# A nanobody against a bacterial 4Fe-4S ferredoxin-type domain

The target was a bacterial 4Fe-4S ferredoxin-type domain-containing protein, and the binder was a 119-residue nanobody (VHH).

Target sequence: MQLKMPWIDRALCKRELDCKAALNCKKKAFHVQPASMDEPGLAAEFPLIDLEECKRCGDCEKACANHAVKMI

Starting nanobody: QVKLEESGGGLVQAGRSLRLSCAASEHLSRYYMVGWFRQAPGKERESVAVILSRKGSTSYADSVKGRFTISRDNAKKTLYLQMNSLKPEDTAVYYCAAFRYVYPDDASWGQGTQVTVSS

Nothing was measured at the bench: all structures and effects on binding are computed predictions. Numbering runs sequentially along each chain, without an antibody scheme, and every substitution was in the binder.

The starting design used all three CDR loops. In CDR1, Tyr32 and Met33 covered a hydrophobic patch formed by target Met5, Trp7 and Leu51. CDR2 reached from target Leu3 to the acidic Asp50 and Glu52. In CDR3, Val102 made a backbone hydrogen bond with target Ile8, while Phe99 and Pro104 rested against target Trp7. Tyr103 lay among target Ile8, Arg10 and Phe46, and Asp105 formed a salt bridge with that arginine.

## CDR3 and CDR2 around target Ile8 and Glu52

Variant 1, Lys55→Tyr with Asp105→Trp, ranked worse than the starting design. No reliable pose emerged. Lys55 had contacted target Glu52, and Asp105 had paired with target Arg10. Replacing these complementary charges with bulky aromatics plausibly hurt, though their separate costs were unknown.

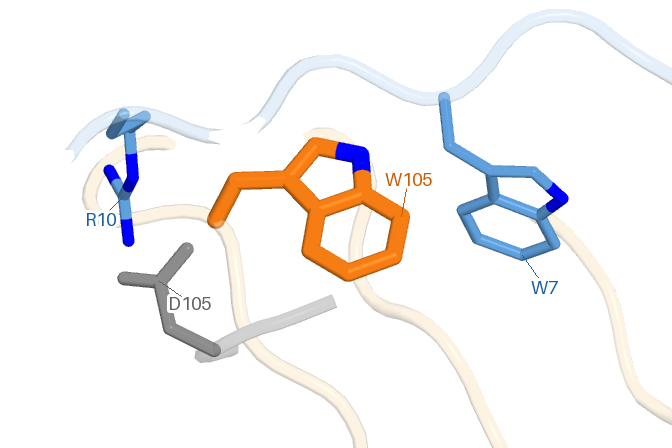
Asp105→Trp near target Trp7 and Arg10, laid onto the earlier pose, with the old side chain gray, the new one orange and target residues blue. Dashes in these pictures mark polar contacts in a single prediction; a bond that most other predictions lack is treated as absent in the text.

Variant 2 combined Val102→Pro and Pro104→Ile, and outperformed the starting design in silico. Pro102 kept the backbone hydrogen bond with target Ile8 and lay against target Leu48 and Ile49. Where Pro104 had reached only target Trp7, Ile104 also met Ile8, Asp9, Lys70 and Ile72, and added a backbone hydrogen bond with Ile8. Isoleucine offers more hydrophobic surface and an amide hydrogen that proline lacks, which may explain the gain. Both substitutions were carried forward into the running best.

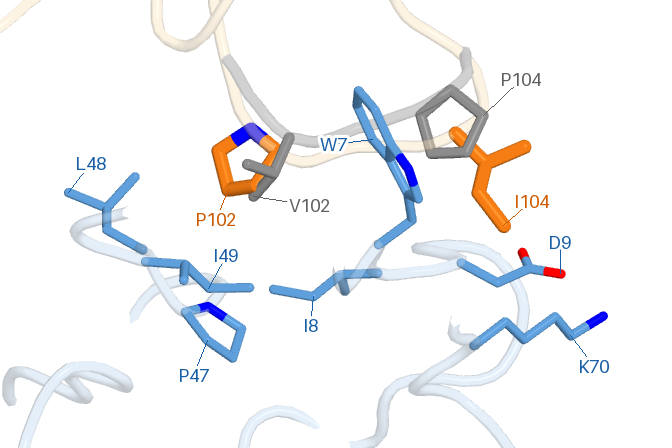
Val102→Pro and Pro104→Ile beside target Trp7, Ile8, Leu48 and Ile49.

Variant 3, carrying Lys55→Phe, Ser59→Gly and Ile104→Ala, ranked worse than the running best. Ala104 retained only the contact with target Trp7 and lost the backbone bond to Ile8, suggesting that a larger side chain helped seat the loop. Phe55 lost its hydrogen bond to target Glu52, Gly59 only grazed target Leu3, and binder Arg54 lost its salt bridges.

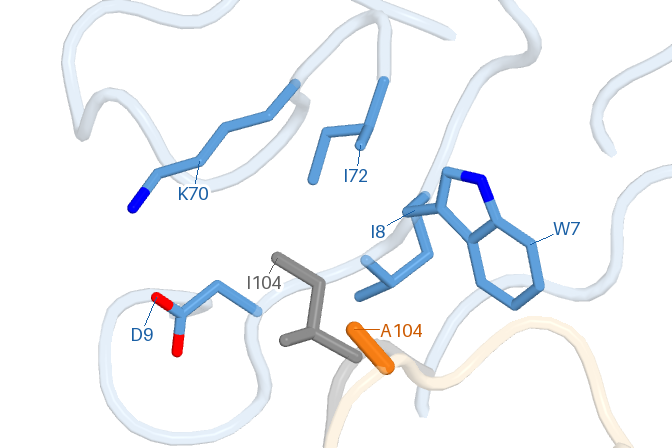
Ile104→Ala among target Trp7, Ile8, Asp9, Lys70 and Ile72.

## CDR1 and CDR3 along target Trp7 and Phe46

With Tyr32→Phe, Ser53→Gly and Ser59→Arg, variant 4 ranked better. Phe32 stayed against target Trp7, Ile49 and Leu51 but gave up a hydrogen bond to the backbone of target Pro6. Gly53 brushed target Leu51 and Glu52, while Arg59 sat near the like charge of target Arg56. These contacts did not readily explain the gain, although elsewhere binder Leu52 reached target Met5 and binder Arg54 made a backbone hydrogen bond to target Glu52. The three substitutions joined the running best.

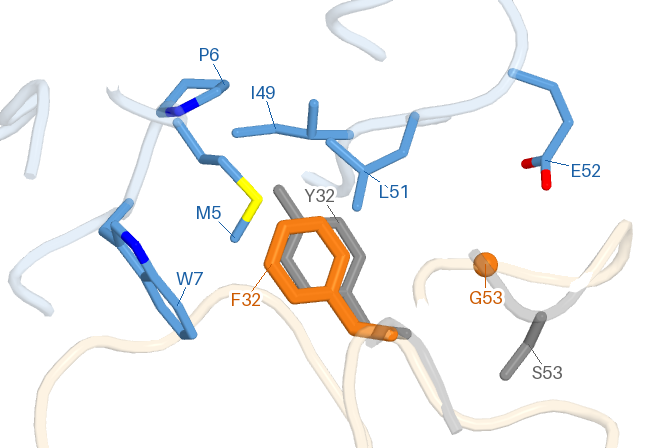
Tyr32→Phe and Ser53→Gly near target Pro6, Trp7, Leu51 and Glu52.

Lys55→Glu, Tyr103→Ser and Asp106→Glu made variant 5, which underperformed badly in silico. The complex could not be modelled with confidence. Tyr103 had contacted target Ile8, Arg10 and Phe46 and hydrogen-bonded to the backbone of Phe46 and Pro47, a span too great for serine. Glu55 may also have repelled target Glu52, while Glu106 lengthened a salt-bridge partner of target Arg10.

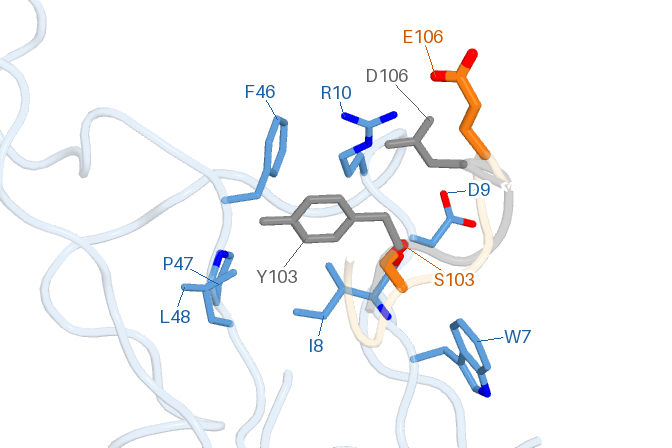
Tyr103→Ser and Asp106→Glu on the earlier pose, near target Ile8, Arg10 and Phe46.

Variant 6, Phe99→Tyr with Tyr101→Met, also ranked far worse. Tyr99 still lay against target Trp7, but Met101 only skimmed target Leu48, where the tyrosine had rested. Binder Phe32 lost target Trp7, and Tyr103 lost its bond to the backbone of target Phe46, so the disturbance seemed to spread beyond the substituted positions.

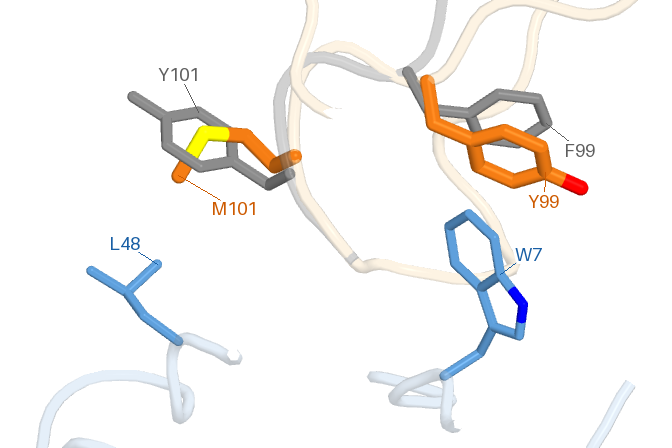
Tyr101→Met and Phe99→Tyr beside target Trp7 and Leu48.

In variant 7, Phe32→Trp, Gly53→Leu and Tyr103→Leu underperformed the running best by a wide margin in silico. Leu103 kept the tyrosine's nonpolar contacts but lost the hydrogen bonds to the backbone of target Phe46 and Pro47. Trp32 traded side-chain contact with target Ile49 for a bond to its backbone, and Leu53 found no lasting partner. Hydrophobic bulk alone appeared insufficient.

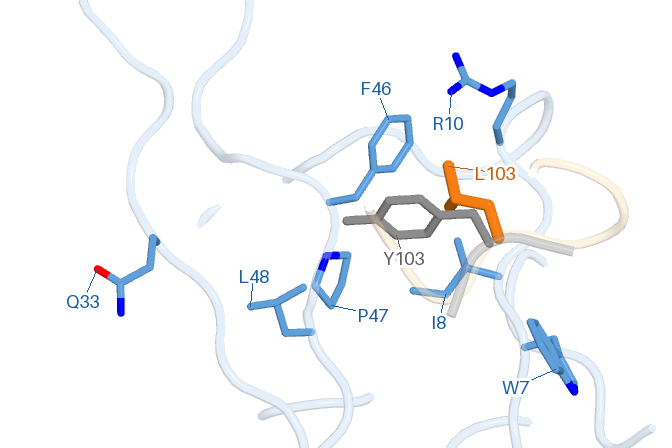
Tyr103→Leu near target Ile8, Arg10, Phe46 and Pro47.

Variant 8 brought together Pro102→His, Tyr103→Phe and Asp106→Tyr, and ranked far worse. It gave no dependable pose. The substitutions removed the compact ring beside target Leu48 and Ile49, the hydroxyl near target Phe46 and Pro47, and an acid paired with target Arg10. Any of these could have mattered.

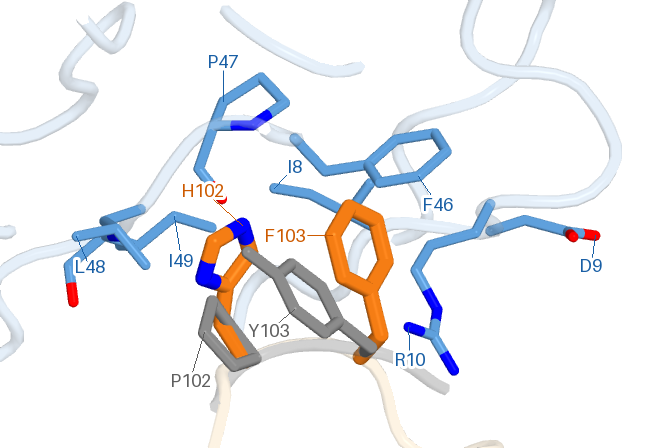
Tyr103→Phe and Pro102→His on the earlier pose, near target Phe46, Pro47, Leu48 and Ile49.

Phe32→Ile, Gly53→Leu and Tyr103→Phe left variant 9 ranking far worse too. Phe103 filled much the same site and even reached target Leu48, but lacked the tyrosine's hydrogen bonds, pointing to a role for the hydroxyl. The test was not clean: Ile32 kept just a faint contact with target Leu51, Leu53 hardly met target Glu52, and binder Asp106 lost its salt bridge with target Arg10.

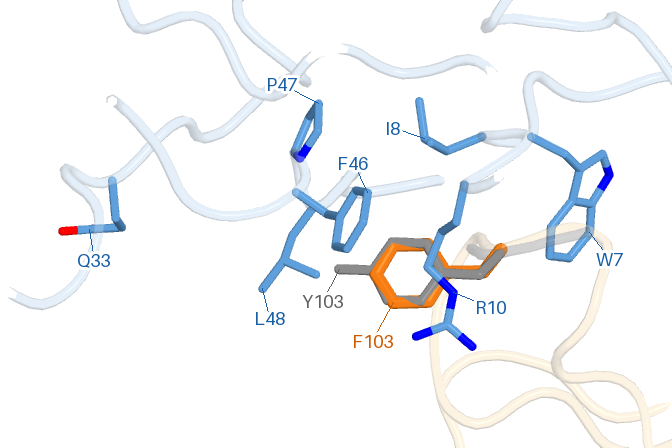
Tyr103→Phe beside target Ile8, Arg10, Phe46, Pro47 and Leu48.

## The acidic patch and the Arg10 edge

Variant 10, Lys55→Arg with Ser57→Ile, underperformed in silico. Arg55 gained a salt bridge with target Glu52 and a hydrogen bond to its backbone, but also approached the positive charge of target Arg56. Position 57 made no consistent contact before or after. Charge repulsion or an exposed isoleucine may have offset the new bonds.

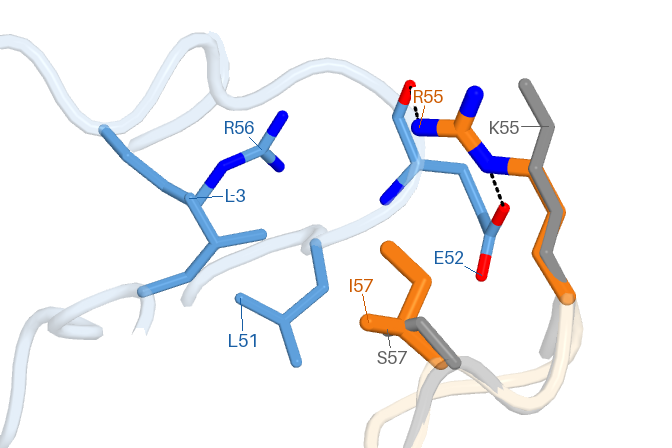
Lys55→Arg and Ser57→Ile near target Glu52 and Arg56, with the old binder laid onto the new pose.

Variant 11 carried Arg54→Lys, Tyr101→Ile and Tyr103→Asp, and ranked far worse. Its placement on the target was uncertain. Arg54 had formed a salt bridge with target Asp50, and Tyr101 had rested on target Leu48. Although Asp103 could in principle complement target Arg10, it offered no ring to cover target Ile8 and Phe46.

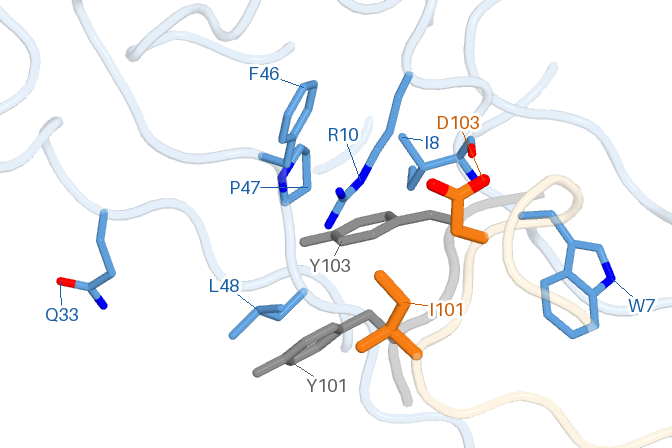
Tyr103→Asp and Tyr101→Ile near target Ile8, Arg10, Phe46 and Leu48.

A much worse ranking followed Pro102→Tyr, Tyr103→Thr and Asp106→Tyr in variant 12. Again, no trustworthy pose was found. Threonine kept a hydroxyl but was probably too short to carry it to the backbone of target Phe46 and Pro47. Tyr102 added bulk beside target Leu48 and Ile49, and Tyr106 removed a charge facing target Arg10.

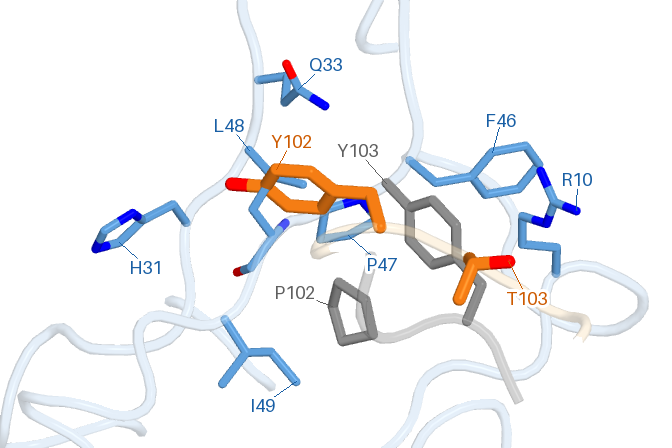
Tyr103→Thr and Pro102→Tyr on the earlier pose, near target Arg10, Phe46, Leu48 and Ile49.

Variant 13, with Leu52→Val, Lys55→Arg and Phe99→Ser, outperformed the running best in silico. Arg55 again formed a salt bridge with target Glu52, this time without crowding target Arg56. Val52 kept target Leu51 and gave up target Met5, which binder Val50 picked up. Ser99 still touched target Trp7, and framework Ser47 gained contacts with target Leu3, although Asp106 lost target Arg10. Since Arg55 had also appeared in variant 10, its benefit, if any, seemed to depend on context. All three substitutions were carried forward.

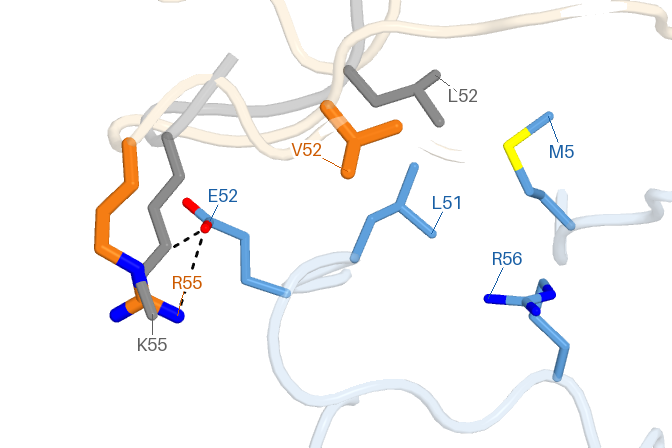
Leu52→Val and Lys55→Arg beside target Met5, Leu51, Glu52 and Arg56.

Ser57→Ala, Tyr103→Glu and Ile104→Met, in variant 14, ranked far worse than this new running best. The model could not settle on a pose. Alanine removed a hydroxyl now bonded to target Glu52, glutamate replaced the ring beside target Phe46, and flexible methionine may have fitted less snugly than branched isoleucine against target Trp7 and Ile72.

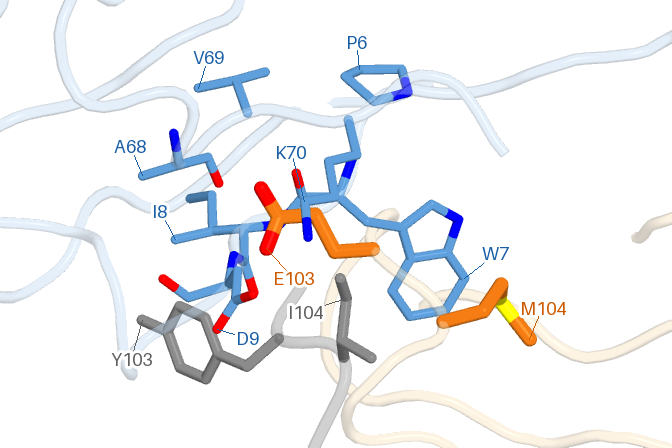
Tyr103→Glu and Ile104→Met on the earlier pose, near target Trp7, Ile8, Asp9 and Lys70.

Variant 15 combined Gly56→His, Ser99→Phe and Asp105→Gln, and underperformed heavily in silico. No convincing complex was obtained. Earlier designs had accommodated Phe99 against target Trp7, so the other substitutions were likelier causes. Gln105 removed the charge paired with target Arg10, and His56 added bulk where glycine had just brushed target Glu52.

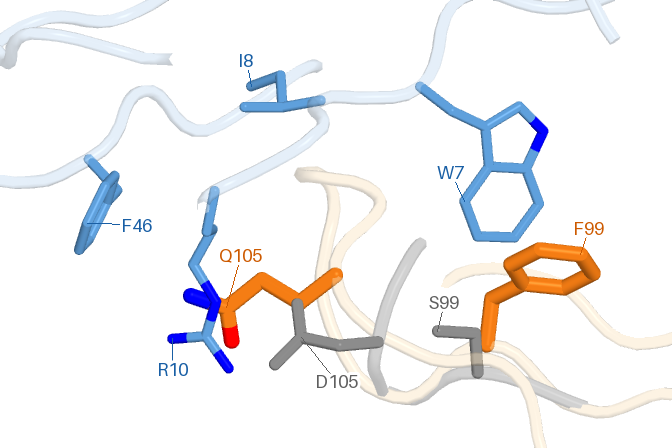
Asp105→Gln and Ser99→Phe on the earlier pose, near target Trp7 and Arg10.

## The hydrophobic face from target Trp7 to Leu51

Variant 16, Arg30→Ser with Tyr101→Gly, ranked worse. Position 30 had no stable target contact either way, and Gly101 lost only a light touch on target Leu48. Elsewhere, binder Met33 lost target Met5 and binder Ala107 lost target Trp7, although Asp106 regained its salt bridge. An indirect effect on loop shape was possible.

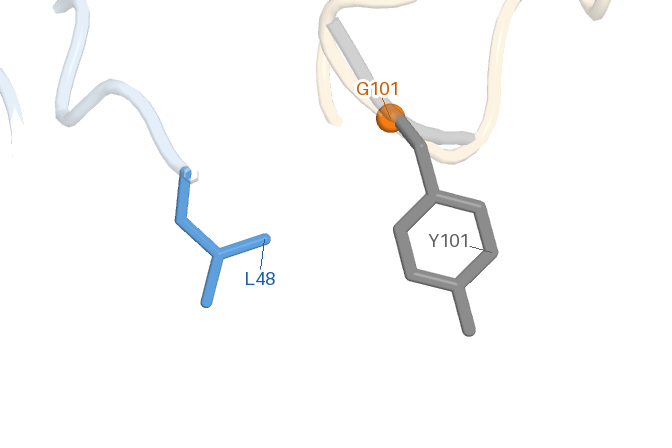
Tyr101→Gly beside target Leu48.

Val52→Leu, Gly53→Ser and Ile104→Pro restored three starting residues in variant 17, which ranked far worse. Leu52 added contact with target Glu52, and Ser53, like glycine, only grazed it. Pro104 kept target Trp7 but lost Ile8, Asp9, Ile72 and the backbone hydrogen bond. This mirrored variant 2 and strengthened the case for Ile104 without isolating it.

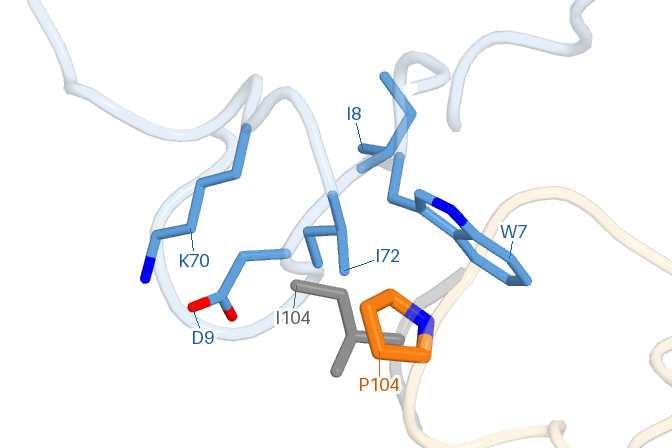
Ile104→Pro among target Trp7, Ile8, Asp9, Lys70 and Ile72.

With Arg59→Lys, Tyr101→Gly and Pro102→Trp, variant 18 underperformed markedly in silico. Trp102 kept the backbone bond to target Ile8 and spread across target Met5, Trp7, Ile49 and Leu51. However, binder Phe32 lost target Trp7 and binder Met33 lost target Met5, as though the indole competed with CDR1 for the patch. Lys59 lost target Leu3 while staying near target Arg56, and Gly101 made no lasting contact.

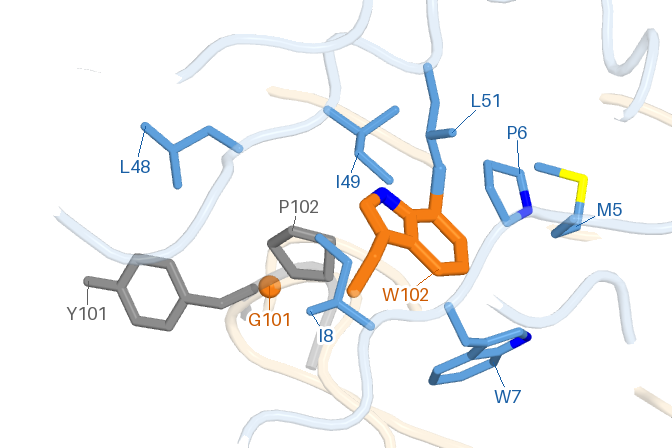
Pro102→Trp and Tyr101→Gly near target Met5, Trp7, Ile8, Ile49 and Leu51.

Variant 19, carrying Phe32→Tyr, Gly53→Ser and Ser57→Thr, ranked about level with the running best. Tyr32 regained its hydrogen bond to the backbone of target Pro6, Ser53 bonded to target Glu52, and Thr57 kept the serine's bond to that glutamate. The extra bonds brought no net predicted gain, perhaps because they replaced bonds to water. The running best was retained.

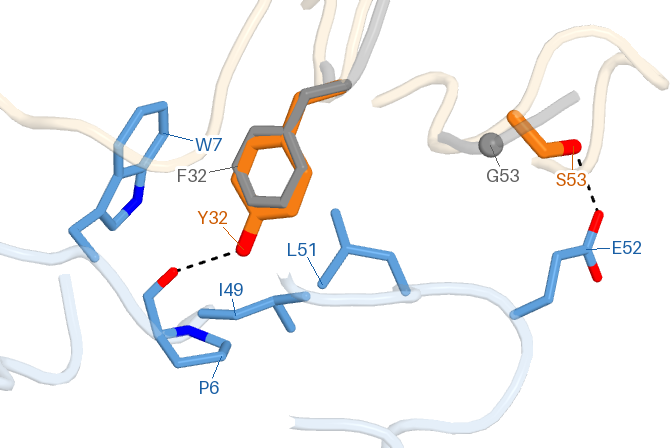
Phe32→Tyr and Gly53→Ser beside target Pro6, Trp7, Leu51 and Glu52.

## The resulting interface

Variant 13 was the best design overall, ranking far better than the start, with a confidently predicted interface. It carried Tyr32→Phe, Leu52→Val, Ser53→Gly, Lys55→Arg, Ser59→Arg, Phe99→Ser, Val102→Pro and Pro104→Ile.

Final nanobody: QVKLEESGGGLVQAGRSLRLSCAASEHLSRYFMVGWFRQAPGKERESVAVIVGRRGSTRYADSVKGRFTISRDNAKKTLYLQMNSLKPEDTAVYYCAASRYPYIDDASWGQGTQVTVSS

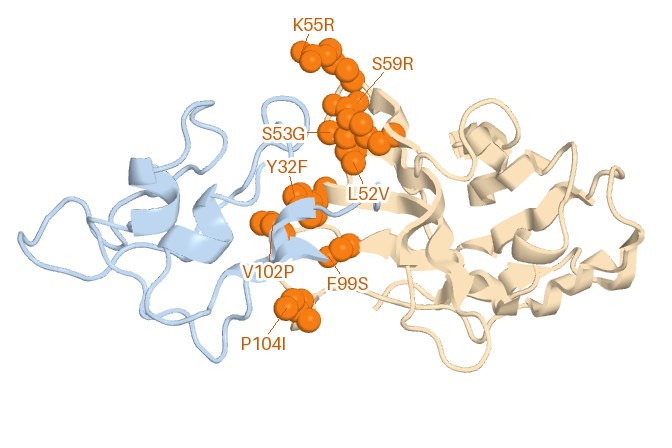
The whole final complex, with the target pale blue, the binder pale orange and side chains that differ from the start as orange spheres.

Because substitutions always came in groups, preferences at single positions remained inferences. The predictions favored a CDR3 held by backbone hydrogen bonds to target Ile8, with compact proline at 102 and branched, hydrophobic isoleucine at 104. They favored tyrosine at 103, supplying both a ring against target Ile8, Arg10 and Phe46 and a hydroxyl within reach of the target backbone. Next to it, they favored aspartate at 105, facing target Arg10.

On the hydrophobic patch around target Met5, Trp7 and Leu51, the predictions favored phenylalanine or tyrosine at binder position 32, supported by Met33, Val50 and Val52. Near target Glu52, they favored basic residues at 54 and 55, glycine or serine at 53, and a small hydroxyl side chain at 57.

The predictions disfavored variants that replaced Tyr103, Ile104 or Asp105, put a large aromatic at 102, removed Tyr101, or placed leucine at 53 or an acid at 55. Added contacts tended not to help when existing ones around target Trp7, Ile8 and Phe46 were lost.